# Substitutions in an antibody Fv against a putative Se/S carrier protein

Target, a putative Se/S carrier protein-like domain-containing protein from Holophagaceae: MLLLATYPSTHAALRAEQRLKAAGFAVDLIPVPRQIRSSCGFCLLVETAGTEGPVRDSGPEGLWTVLDPLPGNPRRRYEPHP

Starting Fv, numbered sequentially along each chain: VH: EVQLVQSGAEVKKPGESLKISCKGSGYNFGRHKIGWVRQMPGKGLEWMGIIYLFIDYTRYSPSFQGQVTISADKSISTAYLQWSSLKASDTAMYYCARGGRLSNGDVFWGQGTLVTVSS VL: DIQMTQSPSSLSASVGDRVTITCRASQSVSNYLNWYQQKPGKAPKLLIYAASSLQSGVPSRFSGSGSGTDFTLTISSLQPEDFATYYCQQVFIDPYTFGQGTKVEVK

A model of the two together, with the target as the first chain:
């Protein structure tokens, strides 16, 4: 499962990236998608493989599930993640 | 159409400085990442590092940390690879590439810049 | 760092042959593996992303399989334009390392 995590600051996001990489997660740093409001201009994509506790513990201000694009539209979709 | 156009071939002497460029077009340059790849003559591809253009953030392969500088000028959609003092062992082809690590098939390469360092 | 080991380093093949190239990661990279083709004097070209997804415009004779640590690139029937060097790259954790390459030569 691919999650998008937003953070309250650049420092928080970079620290979270370090911690999640050290825990063995695939993490990608990307600009915040236009569909999402965030306190800083970038966020993390994290492949959880069904283990999301460490992502929640990294201190995100918001979490979204990344959905496959609809047919005919290449854009990723996002929905709030409980 | 996404294009990455690199600066022309360079012939340099050991100890000289050099800055090569990679100009992106056909997309929003400042919202992407640019990676650099070295290929020494007759050898394989080596990942050197990456710059995140949407923030001031650069990461290097340990083999290249302190050996090169990756930078960019977003106002002209250009990324740079720079040496302060070239060595003969820096003779190689250098590629820039755009693409995200968790991205799908959205990977684009520059044409390469041949750097030759000899006395 | 994750080391990527390709096998074989080189092979000789004829047009029409089935060619198989393997790539092994020193630790799991999930499916975050790309395959590239490179011809002399040219930039690498993406063939396969996410271990098994065929890039647009790439002929269907190319296929990728595997996950975790063991990955395979297959050319079902080699064509004259397929004589080239092939690289795998893990895109799971930086540094995003390449395999050492597999040269496919005419027999």
């Amino acid at each position: 499962m691919l999650l998008l995590a937003t953070y309250p600051s650049t420092h928080a996001a970079l620290r979270a990236e370090q911690r999640l990489k050290a825990a063995g997660f695939a993490v990608d740093l990307i600009p915040v998608p236009r569909q999402i409001r965030s306190s800083c201009g970038f966020c993390l994509l994290v492949e959880t493989a069904g283990t999301e506790g460490p992502v929640r513990d990294s201190g995100p201000e918001g979490l979204w599930t990344v959905l496959d694009p609809l047919p005919g539209n290449p854009r990723r979709r996002y929905e709030p993640h409980p | 159409e996404v294009q990455l156009v690199q600066s022309g071939a360079e012939v340099k002497k050991p100890g000289e400085s050099l800055k090569i460029s990679c100009k992106g077009s056909g997309y929003n340059f400042g919202r992407h990442k640019i990676g650099w790849v070295r290929q020494m003559p007759g050898k394989g591809l080596e990942w050197m590092g990456i710059i995140y253009l949407f923030i001031d953030y650069t990461r290097y392969s340990p083999s290249f940390q302190g050996q090169v500088t990756i930078s960019a000028d977003k106002s002209i959609s250009t990324a740079y690879l720079q040496w302060s003092s070239l060595k003969a062992s820096d003779t190689a082809m250098y590629y820039c590439a755009r693409g995200g690590r968790l991205s799908n098939g959205d990977v684009f390469w520059g044409q390469g810049t041949l750097v030759t360092v000899s006395s | 760092d994750i080391q990527m080991t390709q096998s074989p380093s080189s092979l000789s093949a004829s047009v029409g042959d089935r060619v198989t190239i393997t790539c092994r990661a020193s630790q799991s990279v999930s499916n975050y593996l790309n395959w590239y083709q490179q011809k002399p004097g040219k930039a690498p070209k993406l063939l396969i992303y996410a271990a098994s997804s065929l890039q647009s415009g790439v002929p269907s004779r190319f296929s990728g399989s595997g996950s975790g640590t063991d990955f395979t690139l297959t050319i079902s029937s080699l064509q004259p334009e397929d004589f080239a060097t092939y690289y795998c790259q893990q895109v799971f954790i930086d540094p995003y390392t390449f395999g050492q390459g597999t040269k496919v030569e005419v027999k």

All structures and binding effects below were predicted by computation, not measured.

## 1. VH Y52G and VL D94Y

With VH Y52G and VL D94Y, predicted binding deteriorated sharply versus the parent, the starting Fv. Glycine removed a ring that lay against target L29, and tyrosine removed the charge that paired with target K21. The candidate could not be placed reliably.

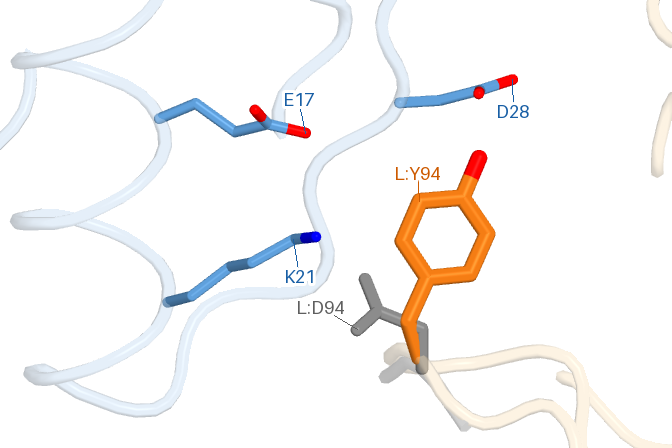
VL D94Y overlaid on the parent's pose near target E17, K21 and D28, with the old side chain gray, the new one orange and target residues blue. In every panel, a dashed line is a polar contact in that particular model; the discussion ignores those that don't recur across predictions.

## 2. VH G100K and R101Y

The call for VH G100K with R101Y was a drop in predicted binding. In the parent, VH G100 grazed target D28, while VH R101 lay against it and hydrogen-bonded to the target V27 backbone. The new pose was uncertain, leaving the cause unresolved.

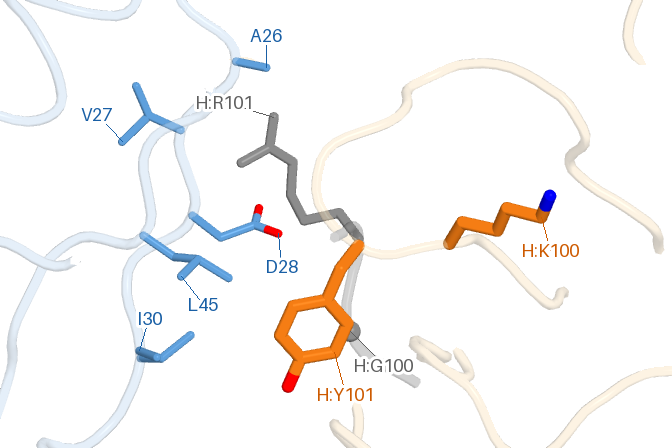
VH G100K and R101Y near target V27 and D28.

## 3. VH K33W and R101L

The sequence containing VH K33W and R101L was predicted to bind far more loosely. Two positive charges beside target D28 were removed, including the VH K33 salt bridge. No dependable pose emerged, but hydrophobic replacements plausibly suited this acidic spot poorly.

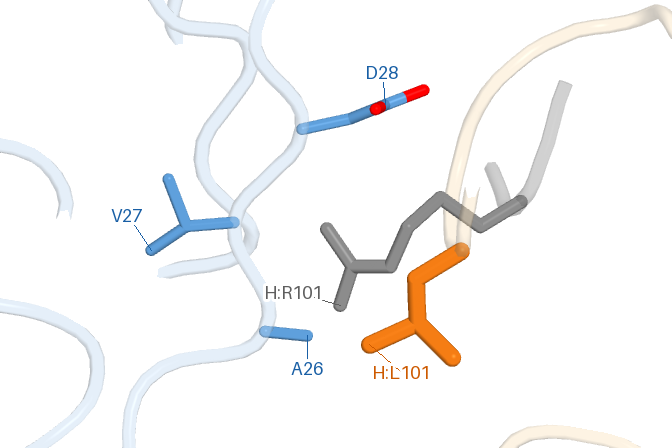
VH R101L near target A26, V27 and D28.

## 4. VH F54I and I55F

The VH F54I/I55F variant was predicted to bind much less tightly than the parent. VH F54 had covered target L29, I30, P31 and F42, and VH I55 also met F42. The exchange preserved composition yet left the pose uncertain, suggesting that shape mattered on this hydrophobic patch.

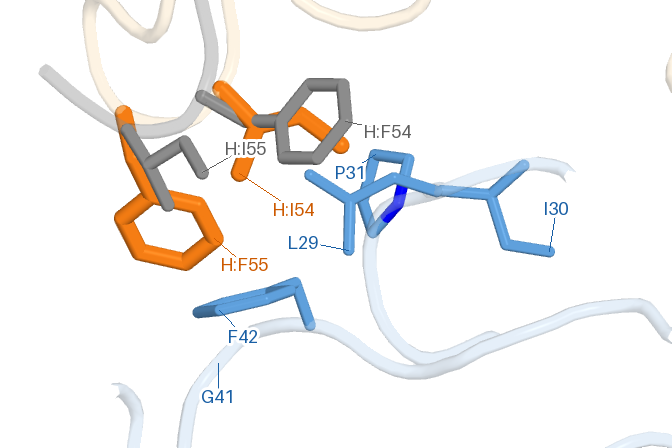
VH F54I and I55F overlaid on the parent's pose near target L29, P31 and F42.

## 5. VH R59Y and VL Y32F

With VH R59Y and VL Y32F, modelled binding fell steeply. The first substitution removed a like charge near target K21, and the second deleted a hydroxyl that bonded to target E47. Any relief of repulsion was apparently outweighed, and no reliable pose was found.

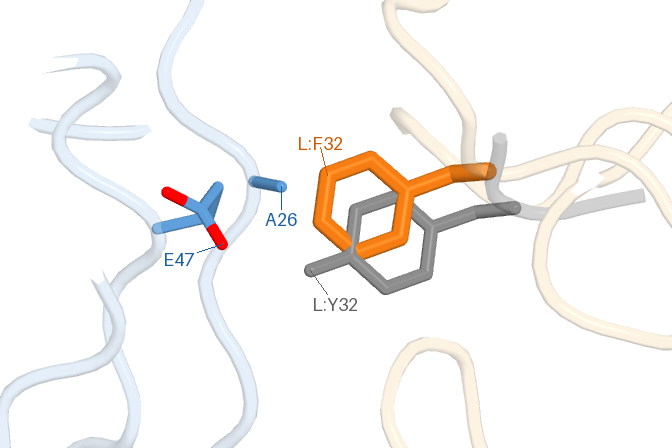
VL Y32F near target A26 and E47.

## 6. VH Y52F and I55P

For VH Y52F with I55P, predicted binding was down. The original residues rested on target L29 and F42, respectively. Phenylalanine kept the ring, whereas proline may have distorted CDR-H2, but the uncertain pose could not confirm this.

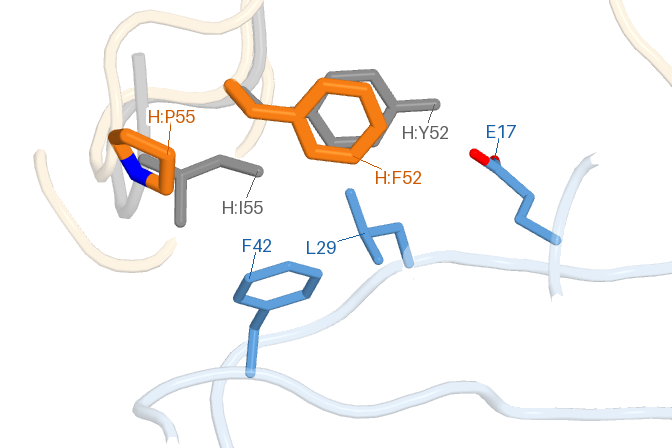
VH Y52F and I55P overlaid on the parent's pose near target L29 and F42.

## 7. VH L102G and VL I93Y

The sequence containing VH L102G and VL I93Y was expected to bind far more weakly. Glycine removed the side chain that met target D28 and L45, while VL I93 had only brushed target K21 and F25. Lost packing was a plausible cause, although the pose was unresolved.

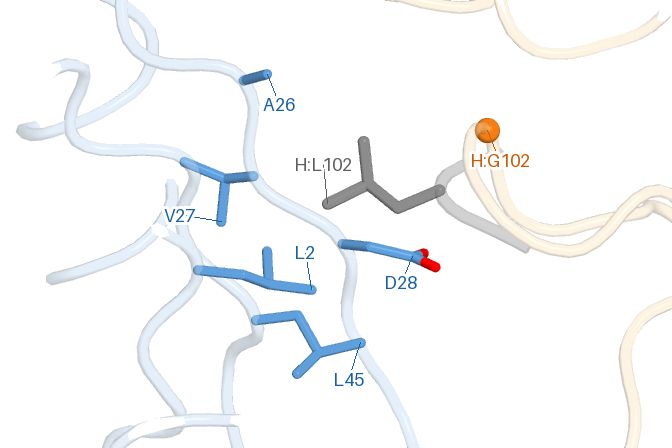
VH L102G overlaid on the parent's pose near target D28 and L45.

## 8. VH R31S and L102I

The VH R31S/L102I variant was predicted to bind less tightly. VH S31 only skimmed target P31 and lost arginine's hydrogen bond to the target V32 backbone. VH I102 gave up leucine's packing and its backbone bond to target R76. Shorter reach and altered branching probably loosened these two sites.

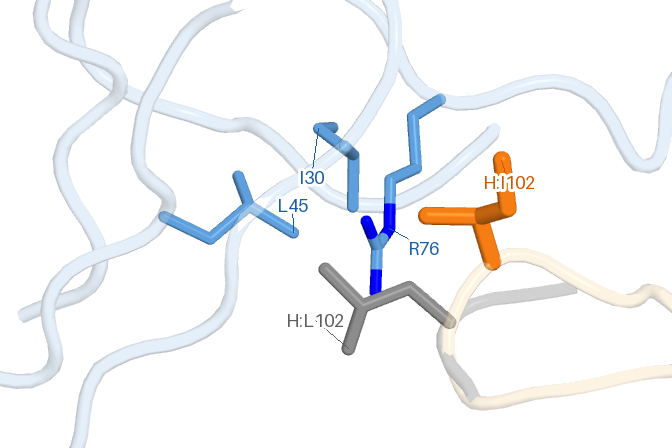
VH L102I near target I30, L45 and R76, with the parent overlaid on the new pose.

## 9. VH K33R and R101Y

With VH K33R and R101Y, predicted binding held roughly steady, and the parent was retained. VH R33 preserved the salt bridge to target D28, but VH Y101 lost the bond to the target V27 backbone. Elsewhere, VH Y57 gained packing against target E17, while contacts with target V32 and A26 lapsed. Tyrosine at VH 101 was thus tolerable in this pairing.

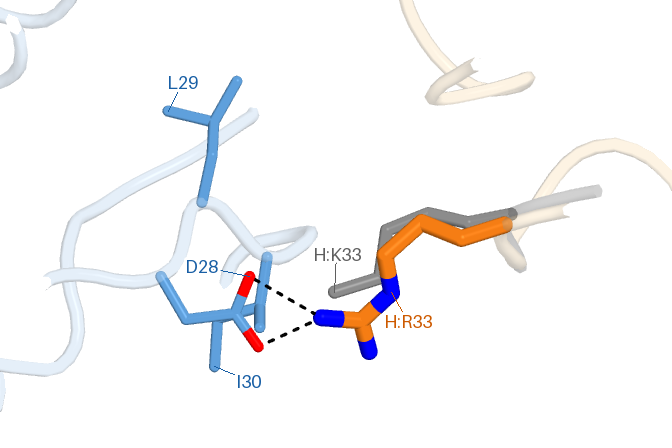
VH K33R near target D28, L29 and I30.

## 10. VH I55F and VL D94Y

The call for VH I55F with VL D94Y was a large fall in predicted binding. The pair added bulk beside target F42 and removed the salt bridge partner of target K21, leaving no trustworthy pose. Both substitutions had appeared in earlier weakened candidates, but neither was tested alone.

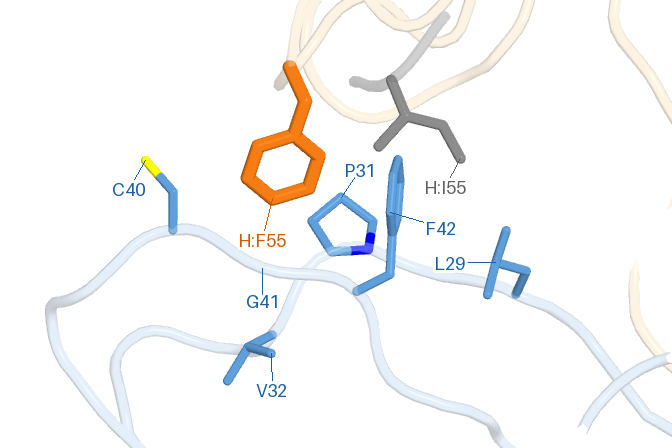
VH I55F near target L29, P31 and F42.

## 11. VH L102F and VL F92K

The sequence containing VH L102F and VL F92K was predicted to bind more tightly and became the parent. VH F102 kept leucine's contacts and added target L2, A26 and V27, suggesting that the ring filled the site more completely. VL K92 stayed against target A26 and traded packing on target F25 for a hydrogen bond to the target G24 backbone. VL I93 also came to rest against G24.

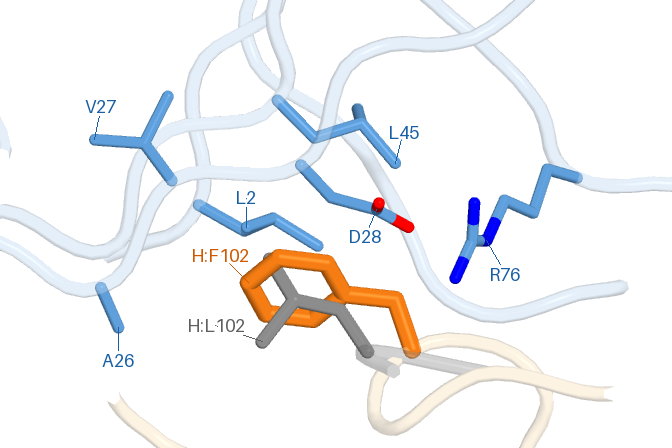
VH L102F near target L2, A26, V27, D28 and L45.

## 12. VL Y32S and Y96R

The VL Y32S/Y96R variant was predicted to bind much less tightly than the new parent. Serine lost the ring's contacts with target E47 and scarcely reached target A26. VL R96, replacing a tyrosine that grazed target K21, formed a salt bridge with target D28. This evidently did not offset the lost packing or the new proximity of VH R101 to the like-charged target K21.

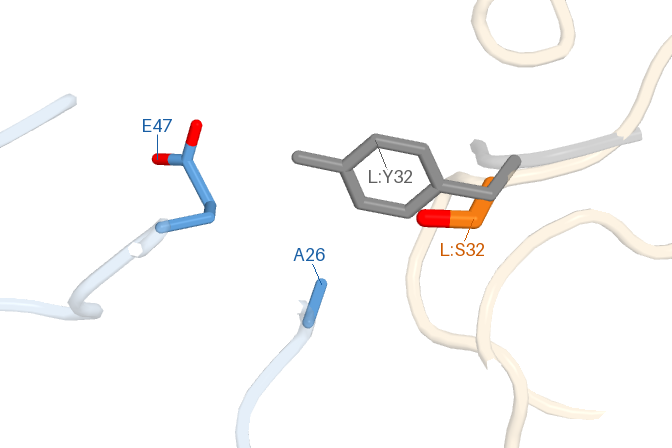
VL Y32S near target A26 and E47.

## 13. VH Y57Q and R101K

With VH Y57Q and R101K, predicted binding improved greatly, and both were carried forward. VH K101 kept the bond to the target V27 backbone and shifted its packing from target D28 to A26 and V27. VH Q57 gave up tyrosine's contacts with target L29 and E17 and only brushed target L14, and VL Y32 lost its hydrogen bond to target E47. The contacts did not readily explain so large a gain.

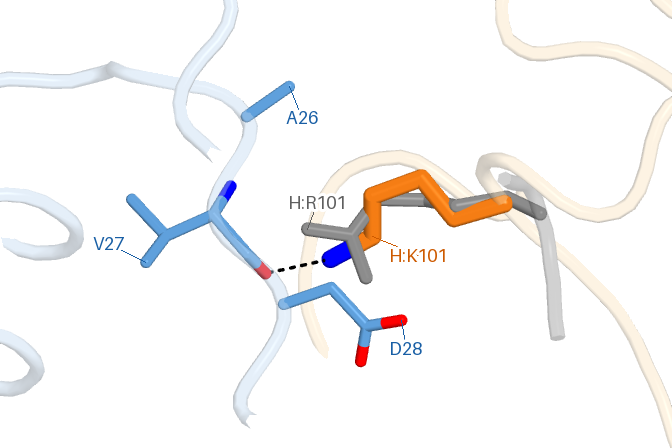
VH R101K near target A26, V27 and D28.

## 14. VH F102L and VL K92F

For the reversions VH F102L and VL K92F, predicted binding was sharply down. Leucine no longer reached target L2, A26, V27 or E47, and the bond from VL 92 to target G24 disappeared. VH K101 also slid back toward target D28. This supported the value of the pair from candidate 11 without separating its members.

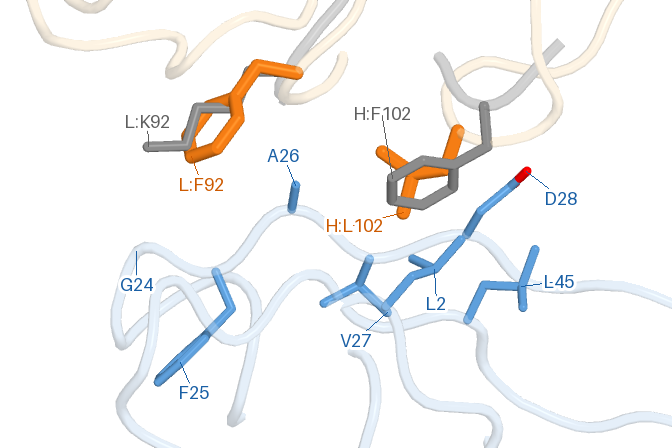
VH F102L and VL K92F near target L2, G24, F25 and A26.

## 15. VH F54L and F102Y

The sequence containing VH F54L and F102Y was modelled as binding far more loosely, in a different pose. VH L54 left the patch around target P31 for L45 and R76, while VH Y102 moved toward target E17 and K21. Altering both phenylalanines may have removed the anchors that oriented the Fv.

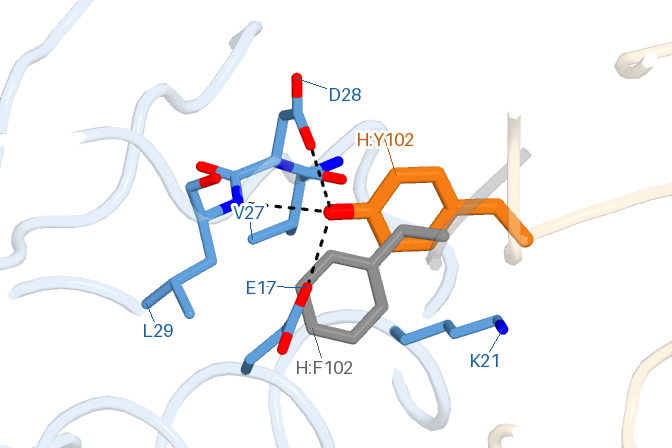
VH F102Y near target E17, K21, V27 and D28, with the parent overlaid on the new pose.

## 16. VH R59K and F102W

The VH R59K/F102W variant was predicted to bind much less tightly. VH K59 preserved the salt bridge that arginine now made with target E17. Tryptophan kept most of phenylalanine's contacts, exchanging target E47 for V46, while VH K101 lost its packing against target V27. The larger ring may have crowded the site, but these modest shifts did not clearly account for the loss.

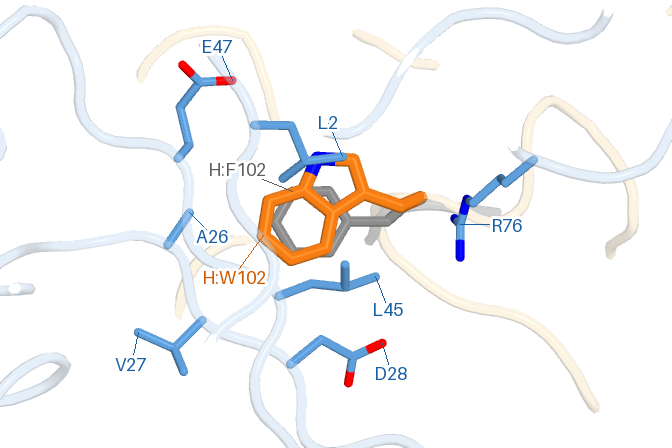
VH F102W near target L2, V27, L45 and E47.

## 17. VH R31K and VL Y32V

With VH R31K and VL Y32V, computed binding deteriorated sharply. VH R31 had lain against target P31 and bonded to the target V32 backbone, while VL Y32 covered target A26 and E47. The shorter replacements may have fallen short of these partners, although the pose was uncertain.

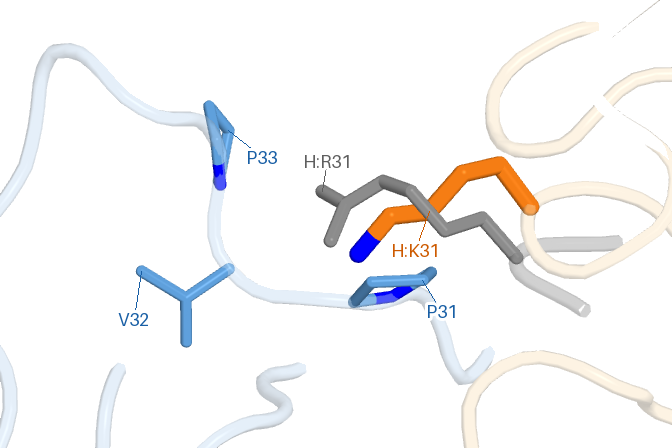
VH R31K overlaid on the parent's pose near target P31, V32 and P33.

## 18. Final design and target preferences

Candidate 13 was the best overall, carrying VH Y57Q, R101K and L102F together with VL F92K. It was predicted to bind far better than the starting Fv, with a confidently modelled interface.

Final sequence: VH: EVQLVQSGAEVKKPGESLKISCKGSGYNFGRHKIGWVRQMPGKGLEWMGIIYLFIDQTRYSPSFQGQVTISADKSISTAYLQWSSLKASDTAMYYCARGGKFSNGDVFWGQGTLVTVSS VL: DIQMTQSPSSLSASVGDRVTITCRASQSVSNYLNWYQQKPGKAPKLLIYAASSLQSGVPSRFSGSGSGTDFTLTISSLQPEDFATYYCQQVKIDPYTFGQGTKVEVK

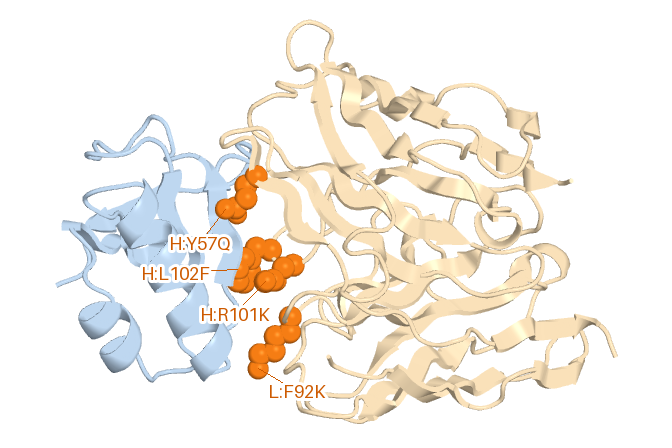
The final complex, with the target pale blue, the binder pale orange and side chains differing from the start as orange spheres.

Because every candidate changed two positions, individual preferences remained inferences. The predictions favored hydrophobic cover on both sides of the target strand running from V27 to P31. VH Y52, F54 and I55 covered target L29, P31 and F42, while phenylalanine at VH 102 spanned target L2, A26, V27 and L45. A tyrosine ring at VL 32 lay over target A26 and E47, whereas the ring at VH 57 could give way to glutamine.

Around this core, the predictions favored complementary charges: lysine or arginine at VH 33 for target D28, arginine at VH 59 for E17, and aspartate at VL 94 for K21. Long basic side chains at VH R31, VH K101 and VL K92 reached the target backbone at V32, V27 and G24, respectively.

The predictions argued against hydrophobic replacements at VH 33 and VL 94, reshaping VH 54 and 55, and shrinking VH 31 or VL 32. At VH 102, they favored phenylalanine over both smaller side chains and larger rings.